# Side-chain replacements in a minibinder for a RidA family protein

The target is a RidA family protein from Pseudomonadota: MSHPQHQVYGLHKNFPICRAAKAGNFLFCSGQVPMSDDGELLQGDIQSETRFVLDALGQTLREAGMSYGNVVKANIFIANVSDFAAFNAVYSEYFPHSPPARSAIRSDLLVDARIEIELTAYSEAGGESDI

The starting minibinder is: SRKRIYALLRETAEDENGEERTFRLYIFEDEDGDLDSVVVFDEDGRRVTAELDGDIVRVYDKNDNLLLEKRVERRR

Structure prediction before any mutation:
């Protein structure tokens, strides 16, 4: 039986996806939309959806022993260009000083949501030293 | 299916060690407009055990001790 080369967090029961995969010192989080644990979409305005998504990603980061300060890349998929300023105001609350590299594009999402956020994180301390 | 974010509340309580903790309470309503469920995070982004009983949110620590109880004001 082969072993995966990466550590997974939040393996999904029904789809071939996890909430995050850790490879070496990097954590690759799946794109997050505003969705409940049982797979229901959570509709709100752009700011409430953004805040929920970033909070959910925060939980994923903490499960891997990381925090928002470890985030080095963010990919933003936003459904409506007119939402960008309001999205960005909330986003800046989570990354006030040393923000990650960021790509942001307008795109239709695969679900009926306003925002999807994908984070990549890195930790120099504690990642490989626990071996 | 779809739920609507009914409210986002910020509440503070003391934990079992007497330390003040702040929580963000996401309260959802179903398509019929009834309060349906709650998701709670602490200030550190950690998911915290919580339940919605009618219009009352209860938040618990890791040992199932009640940390706070909040009645959700309903819209008319």

Every binding outcome here is computed from a predicted structure, and neither structures nor outcomes are measured.

## p.Asp44Tyr and p.Arg47Tyr

In the starting design, the first parent, the backbones of loop residues Asp44 and Arg47 hydrogen-bond to target Arg62 and Gln59, respectively. Arg47 also forms a salt bridge with target Asp37. If both become tyrosine, does predicted binding remain the same?

No, it decreases sharply. The variant has no reliable bound model, so neither replacement can be singled out.

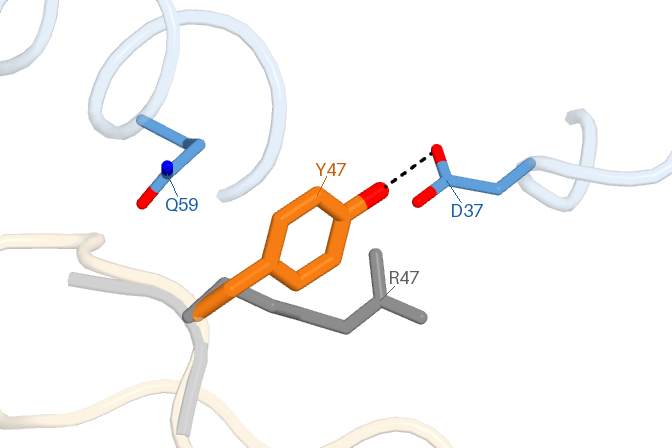
Binder p.Arg47Tyr beside target Asp37 and Gln59, with the old side chain gray, the new one orange and target residues blue. Only one of the repeated predictions is pictured each time, with dashes for its possible hydrogen bonds; a bond that most other predictions lack is treated as absent in the text.

## p.Arg47Gln

Binder Arg47 lies against target Gln59 while pairing with Asp37. What happens to predicted affinity when glutamine takes its place?

It falls. Gln47 keeps the packing and backbone hydrogen bond to Gln59, so the lost salt bridge is the likely cause.

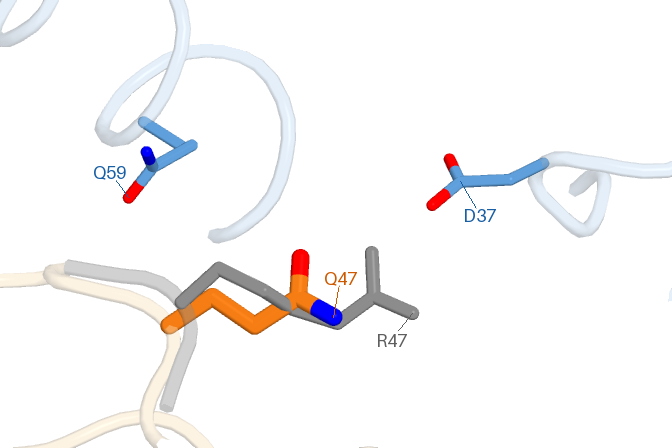
Binder p.Arg47Gln with target Asp37 and Gln59.

## p.Phe41His

Phe41, on the binder's third strand, rests against target helix residues Phe52, Asp55 and Ala56. Does histidine here hurt modelled binding?

Yes, severely, and no dependable complex emerges. A smaller, more polar ring probably suits this largely nonpolar patch poorly.

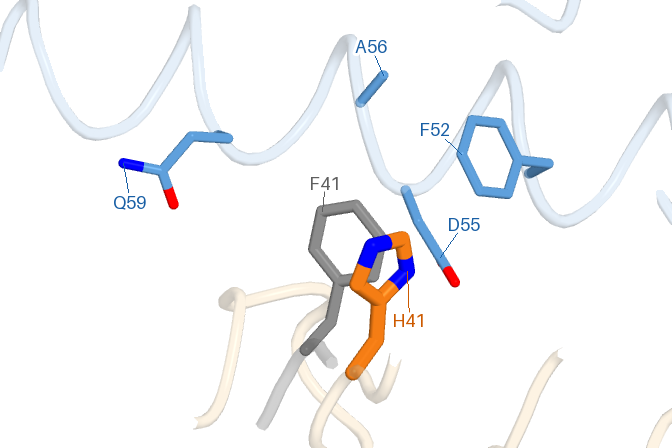
Binder p.Phe41His with target Phe52, Asp55, Ala56 and Gln59.

## p.Lys3Met and p.Asp44Ser

Binder loop residue Lys3 forms a salt bridge with target Glu40 and backbone hydrogen bonds with Leu41 and Gln43. Binder Asp44 bonds to target Arg62. With methionine and serine in their places, is predicted binding the same?

Yes, roughly, and the parent stays. Met3 loses the salt bridge but keeps its packing and backbone bonds, while Ser44 only grazes the target. Neither charge appears essential, although opposing effects could cancel.

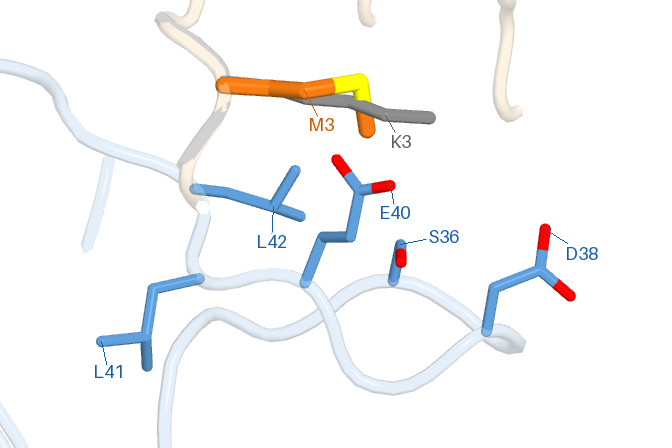
Binder p.Lys3Met with target residues including Glu40, Leu41 and Leu42.

## p.Ile5Val and p.Asp44Tyr

Ile5, on the binder's first strand, nestles among target Leu42, Gln43, Gly44 and Ser48, while binder Asp44 bonds to target Arg62. What happens to computed affinity with valine and tyrosine, respectively?

It drops. Val5 retains a backbone bond to Gln43 but packs only against Gly44, and Tyr44 loses the Arg62 bond. Reduced cover of Leu42 may matter, but the replacements' effects cannot be separated.

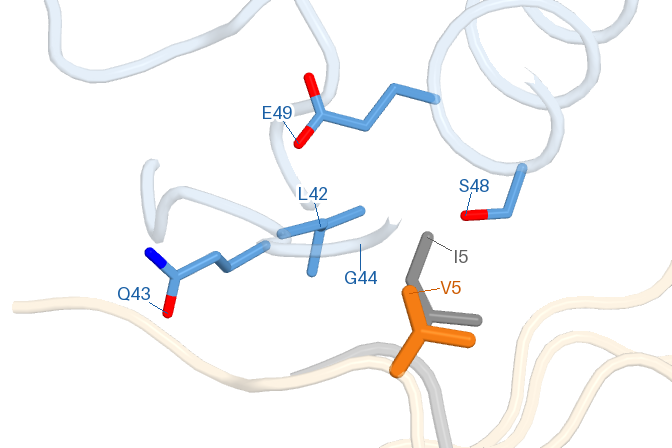
Binder p.Ile5Val with target Leu42, Gln43, Gly44, Ser48 and Glu49.

## p.Leu8Val

Leu8, also on the binder's first strand, only brushes target Arg51. Does valine here hurt predicted binding?

No, it helps, and this variant becomes the parent. Val8 itself makes little contact, but binder Arg24 now lies against Arg51, despite their like charges, and hydrogen-bonds to target Tyr94. Binder Arg10 no longer sits near Arg51. A compact, beta-branched side chain may favor the strand and let its neighbors settle.

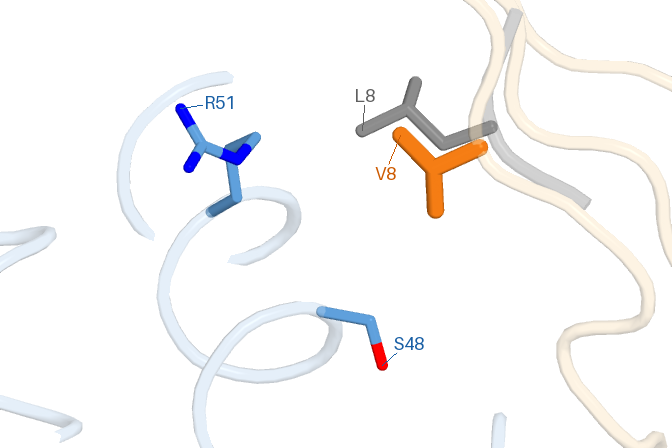
Binder p.Leu8Val with target Ser48 and Arg51.

## p.Glu20Tyr and p.Val39Ile

Glu20, on the binder's second strand, has no lasting target contact, while Val39, on the third, touches target Phe52. If they become tyrosine and isoleucine, does modelled binding remain the same?

No, it increases, and both replacements carry forward. Ile39 still meets Phe52, Tyr20 makes no steady contact, and binder Arg24 loses its bond to target Tyr94. Isoleucine may fill the space better, but either replacement could be responsible.

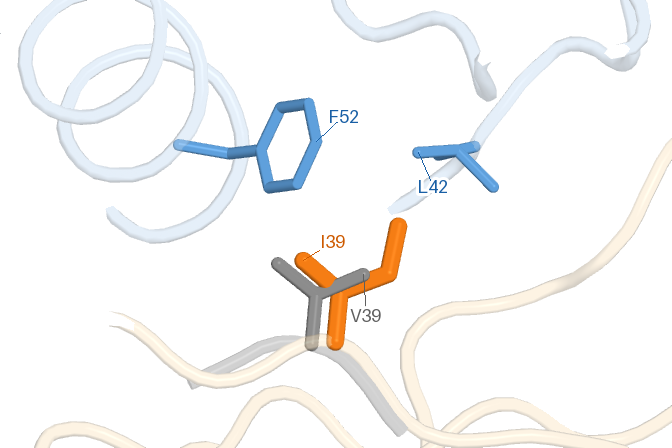
Binder p.Val39Ile with target Leu42 and Phe52.

## p.Phe28Tyr and p.Phe41Leu

Phe28, on the binder's second strand, touches target Leu42, and binder Phe41 covers target Phe52, Asp55 and Ala56. What happens to predicted affinity with tyrosine at 28 and leucine at 41?

It falls steeply, leaving no trustworthy bound arrangement. The added hydroxyl may be hard to bury, the lost ring may leave a gap, or both.

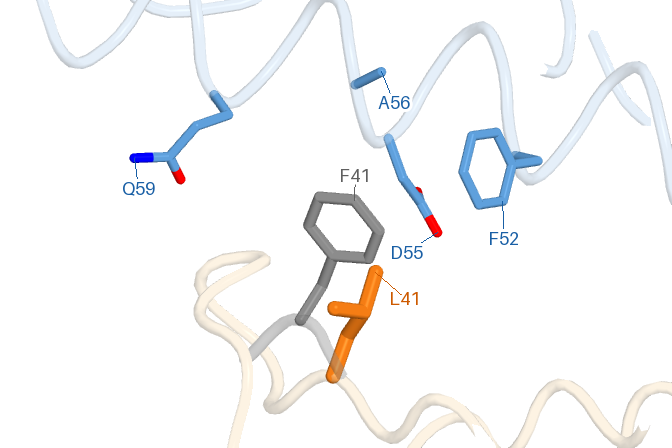
Binder p.Phe41Leu with target Phe52, Asp55, Ala56 and Gln59.

## p.Arg24Met

Arg24, on the binder's second strand, lies against target Arg51 and forms a salt bridge with Asp55. Does methionine here hurt computed binding?

Yes, greatly, and the binder cannot be placed with confidence. Methionine offers a long chain without charge, which suggests that the pairing with Asp55 is important.

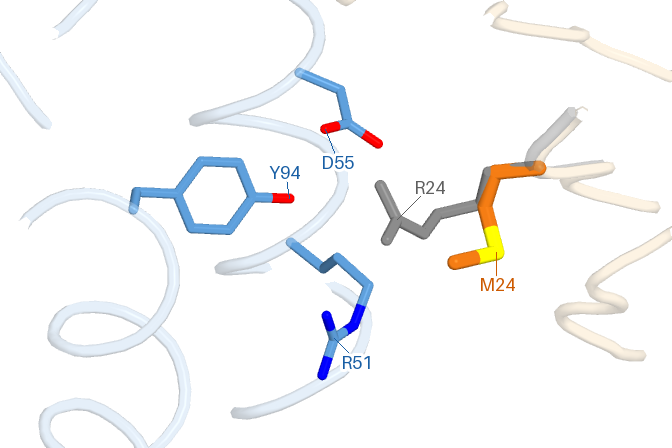
Binder p.Arg24Met laid onto the parent's pose, with target Arg51, Asp55 and Tyr94.

## p.Val8Asn

Binder Val8 lightly touches target Ser48 and Arg51. If asparagine here is the only difference from the parent, does predicted binding stay the same?

No, it decreases. Asn8 makes the same faint contacts, so these do not explain the result. Asparagine's weaker preference for strands might.

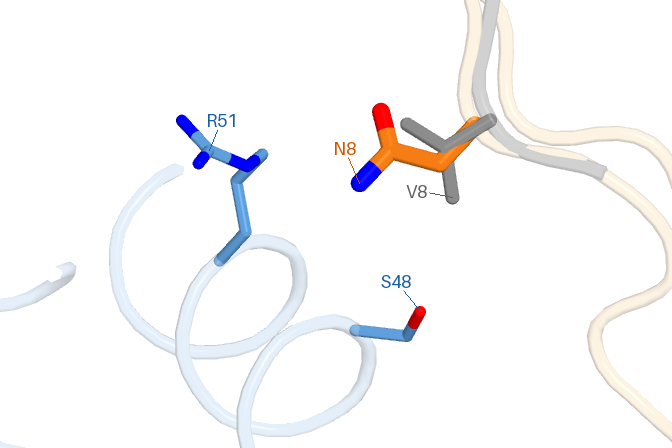
Binder p.Val8Asn with target Ser48 and Arg51.

## p.Arg24Met and p.Asp44Ser

Binder Arg24 pairs with target Asp55, and binder Asp44 bonds to target Arg62. What happens to modelled affinity when methionine and serine replace them together?

It falls sharply, with no credible complex. Since p.Arg24Met does this alone, it is the likely cause, and serine offers no rescue.

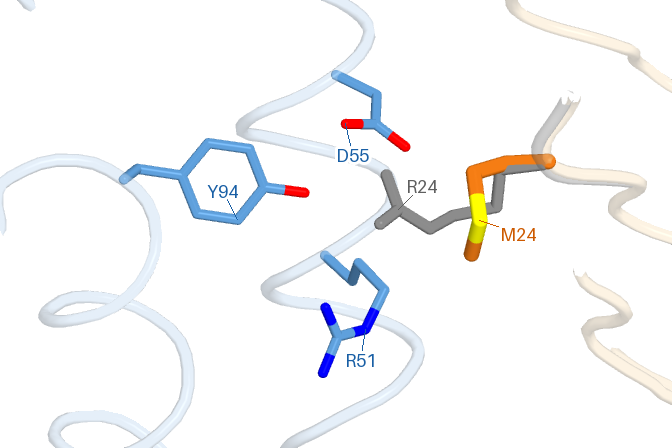
Binder p.Arg24Met, with this variant overlaid on the parent's pose, beside target Arg51, Asp55 and Tyr94.

## p.Asp44Glu

Binder Asp44 reaches target Arg62 through a backbone hydrogen bond. Does lengthening it to glutamate hurt predicted binding?

No, binding is essentially unchanged, and the parent is retained. Glu44 keeps both the charge and the bond, which probably depends little on side-chain length.

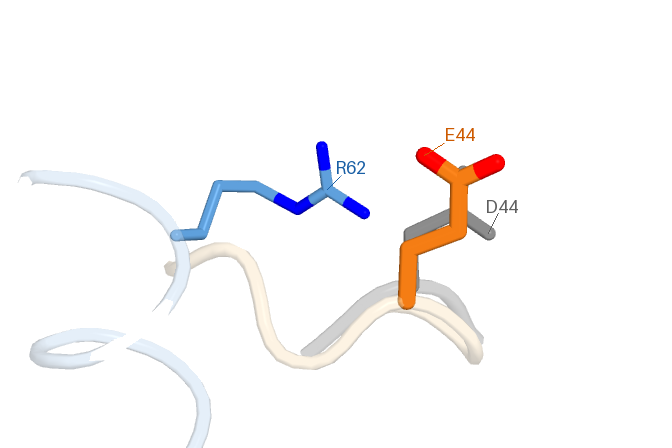
Binder p.Asp44Glu with target Arg62.

## p.Phe28Leu

Binder Phe28 leans on target Leu42. If only this residue changes, to leucine, does computed binding remain the same?

No, it increases, giving a new parent. Leu28 still meets Leu42, binder Ile39 reaches target Ser36, and binder Arg24 regains its bond to target Tyr94, although binder Arg2 and Lys3 lose some packing. The smaller hydrophobic side chain may let the sheet seat better.

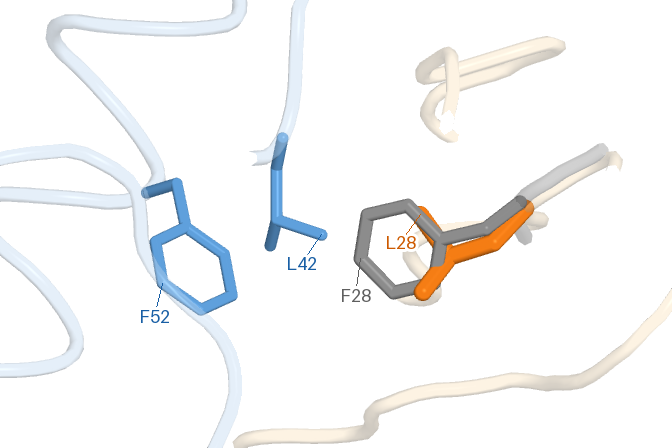
Binder p.Phe28Leu with target Leu42 and Phe52.

## p.Asp42Ala

Asp42, on the binder's third strand, has no persistent target contact. What happens to predicted affinity when it becomes alanine?

It rises, and the replacement is kept. Ala42 makes no steady contact either, while binder Gly45 loses its backbone bond to target Gln59 and binder Arg46 parts from target Arg62. Less repulsion between those arginines could help, but the contacts give no clear explanation.

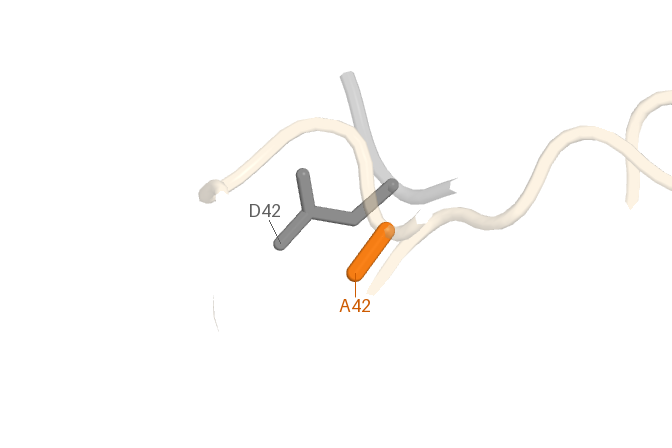
Binder p.Asp42Ala, with no target residue close enough to draw.

## p.Val8Leu and p.Tyr26Phe

Binder Val8 grazes target Ser48 and Arg51. Tyr26, on the binder's second strand, hydrogen-bonds to target Asp55 and the backbone of Arg51 and Phe52. Do leucine at 8 and phenylalanine at 26 hurt modelled binding?

Yes, they do. Leu8 packs against Ser48 and Arg51, and Phe26 against Arg51 and Phe52, but the tyrosine's hydrogen bonds vanish. The missing hydroxyl plausibly contributes, though leucine at 8 is also less favorable in the starting design.

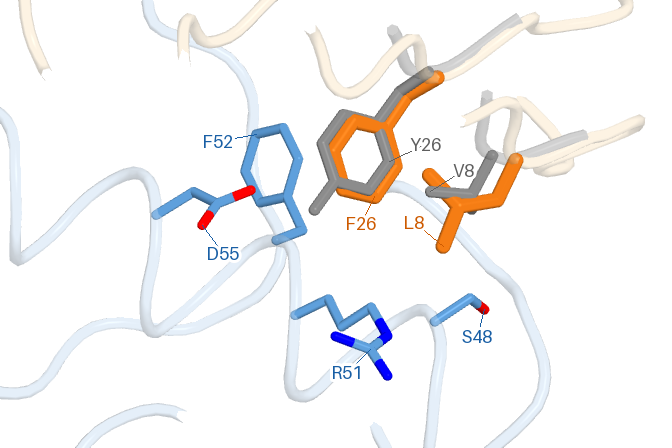
Binder p.Tyr26Phe and p.Val8Leu with target Ser48, Arg51, Phe52 and Asp55.

## p.Ile5Leu

Binder Ile5 contacts target Leu42, Gln43, Gly44 and Ser48. With leucine as the sole change, is predicted binding the same?

Yes, about the same, so Ile5 stays. Leu5 gives up packing against Gln43 and Ser48 but keeps Leu42, Gly44 and the backbone bond to Gln43. Similar hydrophobic bulk seems sufficient.

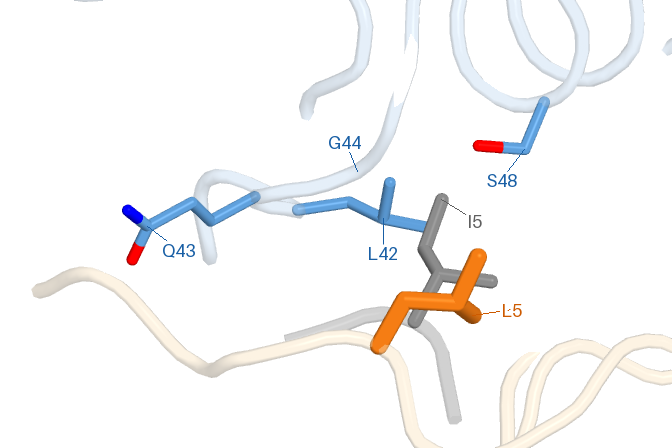
Binder p.Ile5Leu with target Leu42, Gln43, Gly44 and Ser48.

## p.Asn17Asp

Asn17 sits in a binder loop without stable target contact. What happens to computed affinity when aspartate is introduced?

It holds steady, and the parent is unchanged. Asp17 also finds no target partner, so its charge is probably too distant to matter.

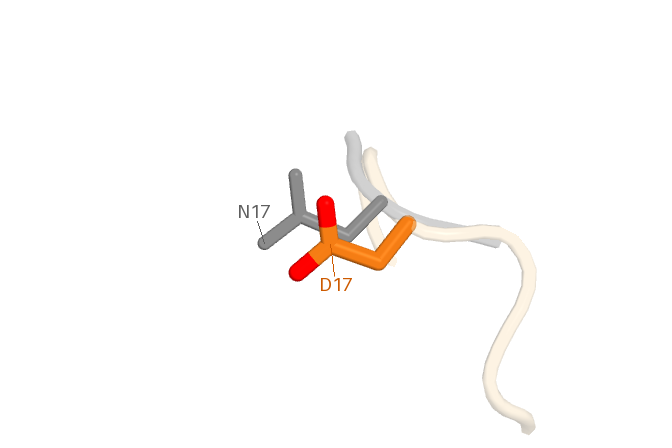
Binder p.Asn17Asp, with no target residue near enough to show.

## p.Phe41Met

Binder Phe41 lies across target Phe52, Asp55 and Ala56. Does methionine here hurt predicted binding?

Yes, it does. Met41 touches the same residues, so the difference may lie in shape: a flexible chain probably covers the helix less well than a flat ring.

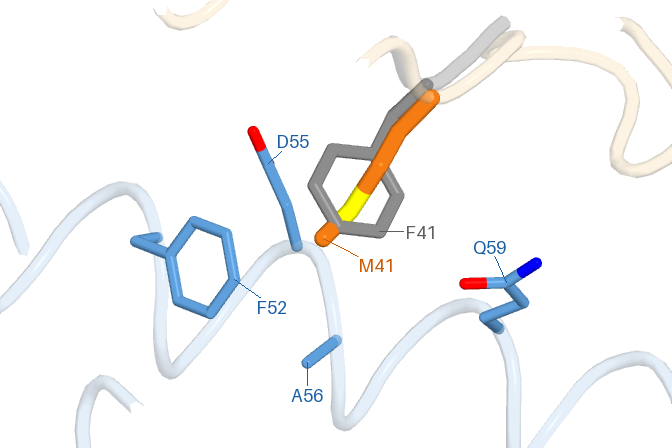
Binder p.Phe41Met with target Phe52, Asp55, Ala56 and Gln59.

## The resulting design and what the target wants

The best design carries p.Leu8Val, p.Glu20Tyr, p.Phe28Leu, p.Val39Ile and p.Asp42Ala. Its modelled interface is confident, and its predicted binding is far better than that of the start.

Its sequence is: SRKRIYAVLRETAEDENGEYRTFRLYILEDEDGDLDSVIVFAEDGRRVTAELDGDIVRVYDKNDNLLLEKRVERRR

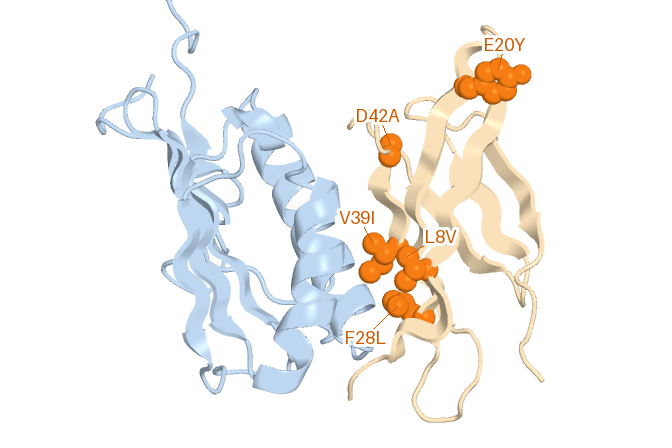
The final complex, with the target pale blue, the binder pale orange and side chains that differ from the start as orange spheres.

Against the target helix bearing Arg51, Phe52, Asp55 and Ala56, the predictions favor a binder with arginine at 24 for the salt bridge and phenylalanine at 41 for packing. They also support a hydrogen-bonding tyrosine at 26 and isoleucine at 39, although neither position is tested alone.

Along the target loop from Glu40 to Gly44, they favor backbone hydrogen bonds from binder positions 3 and 5, with isoleucine or leucine at 5 and leucine at 28 covering target Leu42. Binder Arg2, never varied, adds a salt bridge to target Asp112. Outside the main contacts, the binder fares better with valine at 8 and alanine at 42, and tolerates conservative changes at 17 and 44.

The predictions argue against methionine at binder position 24, histidine or methionine at 41, and asparagine at 8. Glutamine at 47 is also unfavorable in the starting design, though Arg47 is not among the final design's main contacts. Overall, they favor preserving the charged and aromatic anchors on the target helix while adjusting the size of the hydrophobic side chains around them.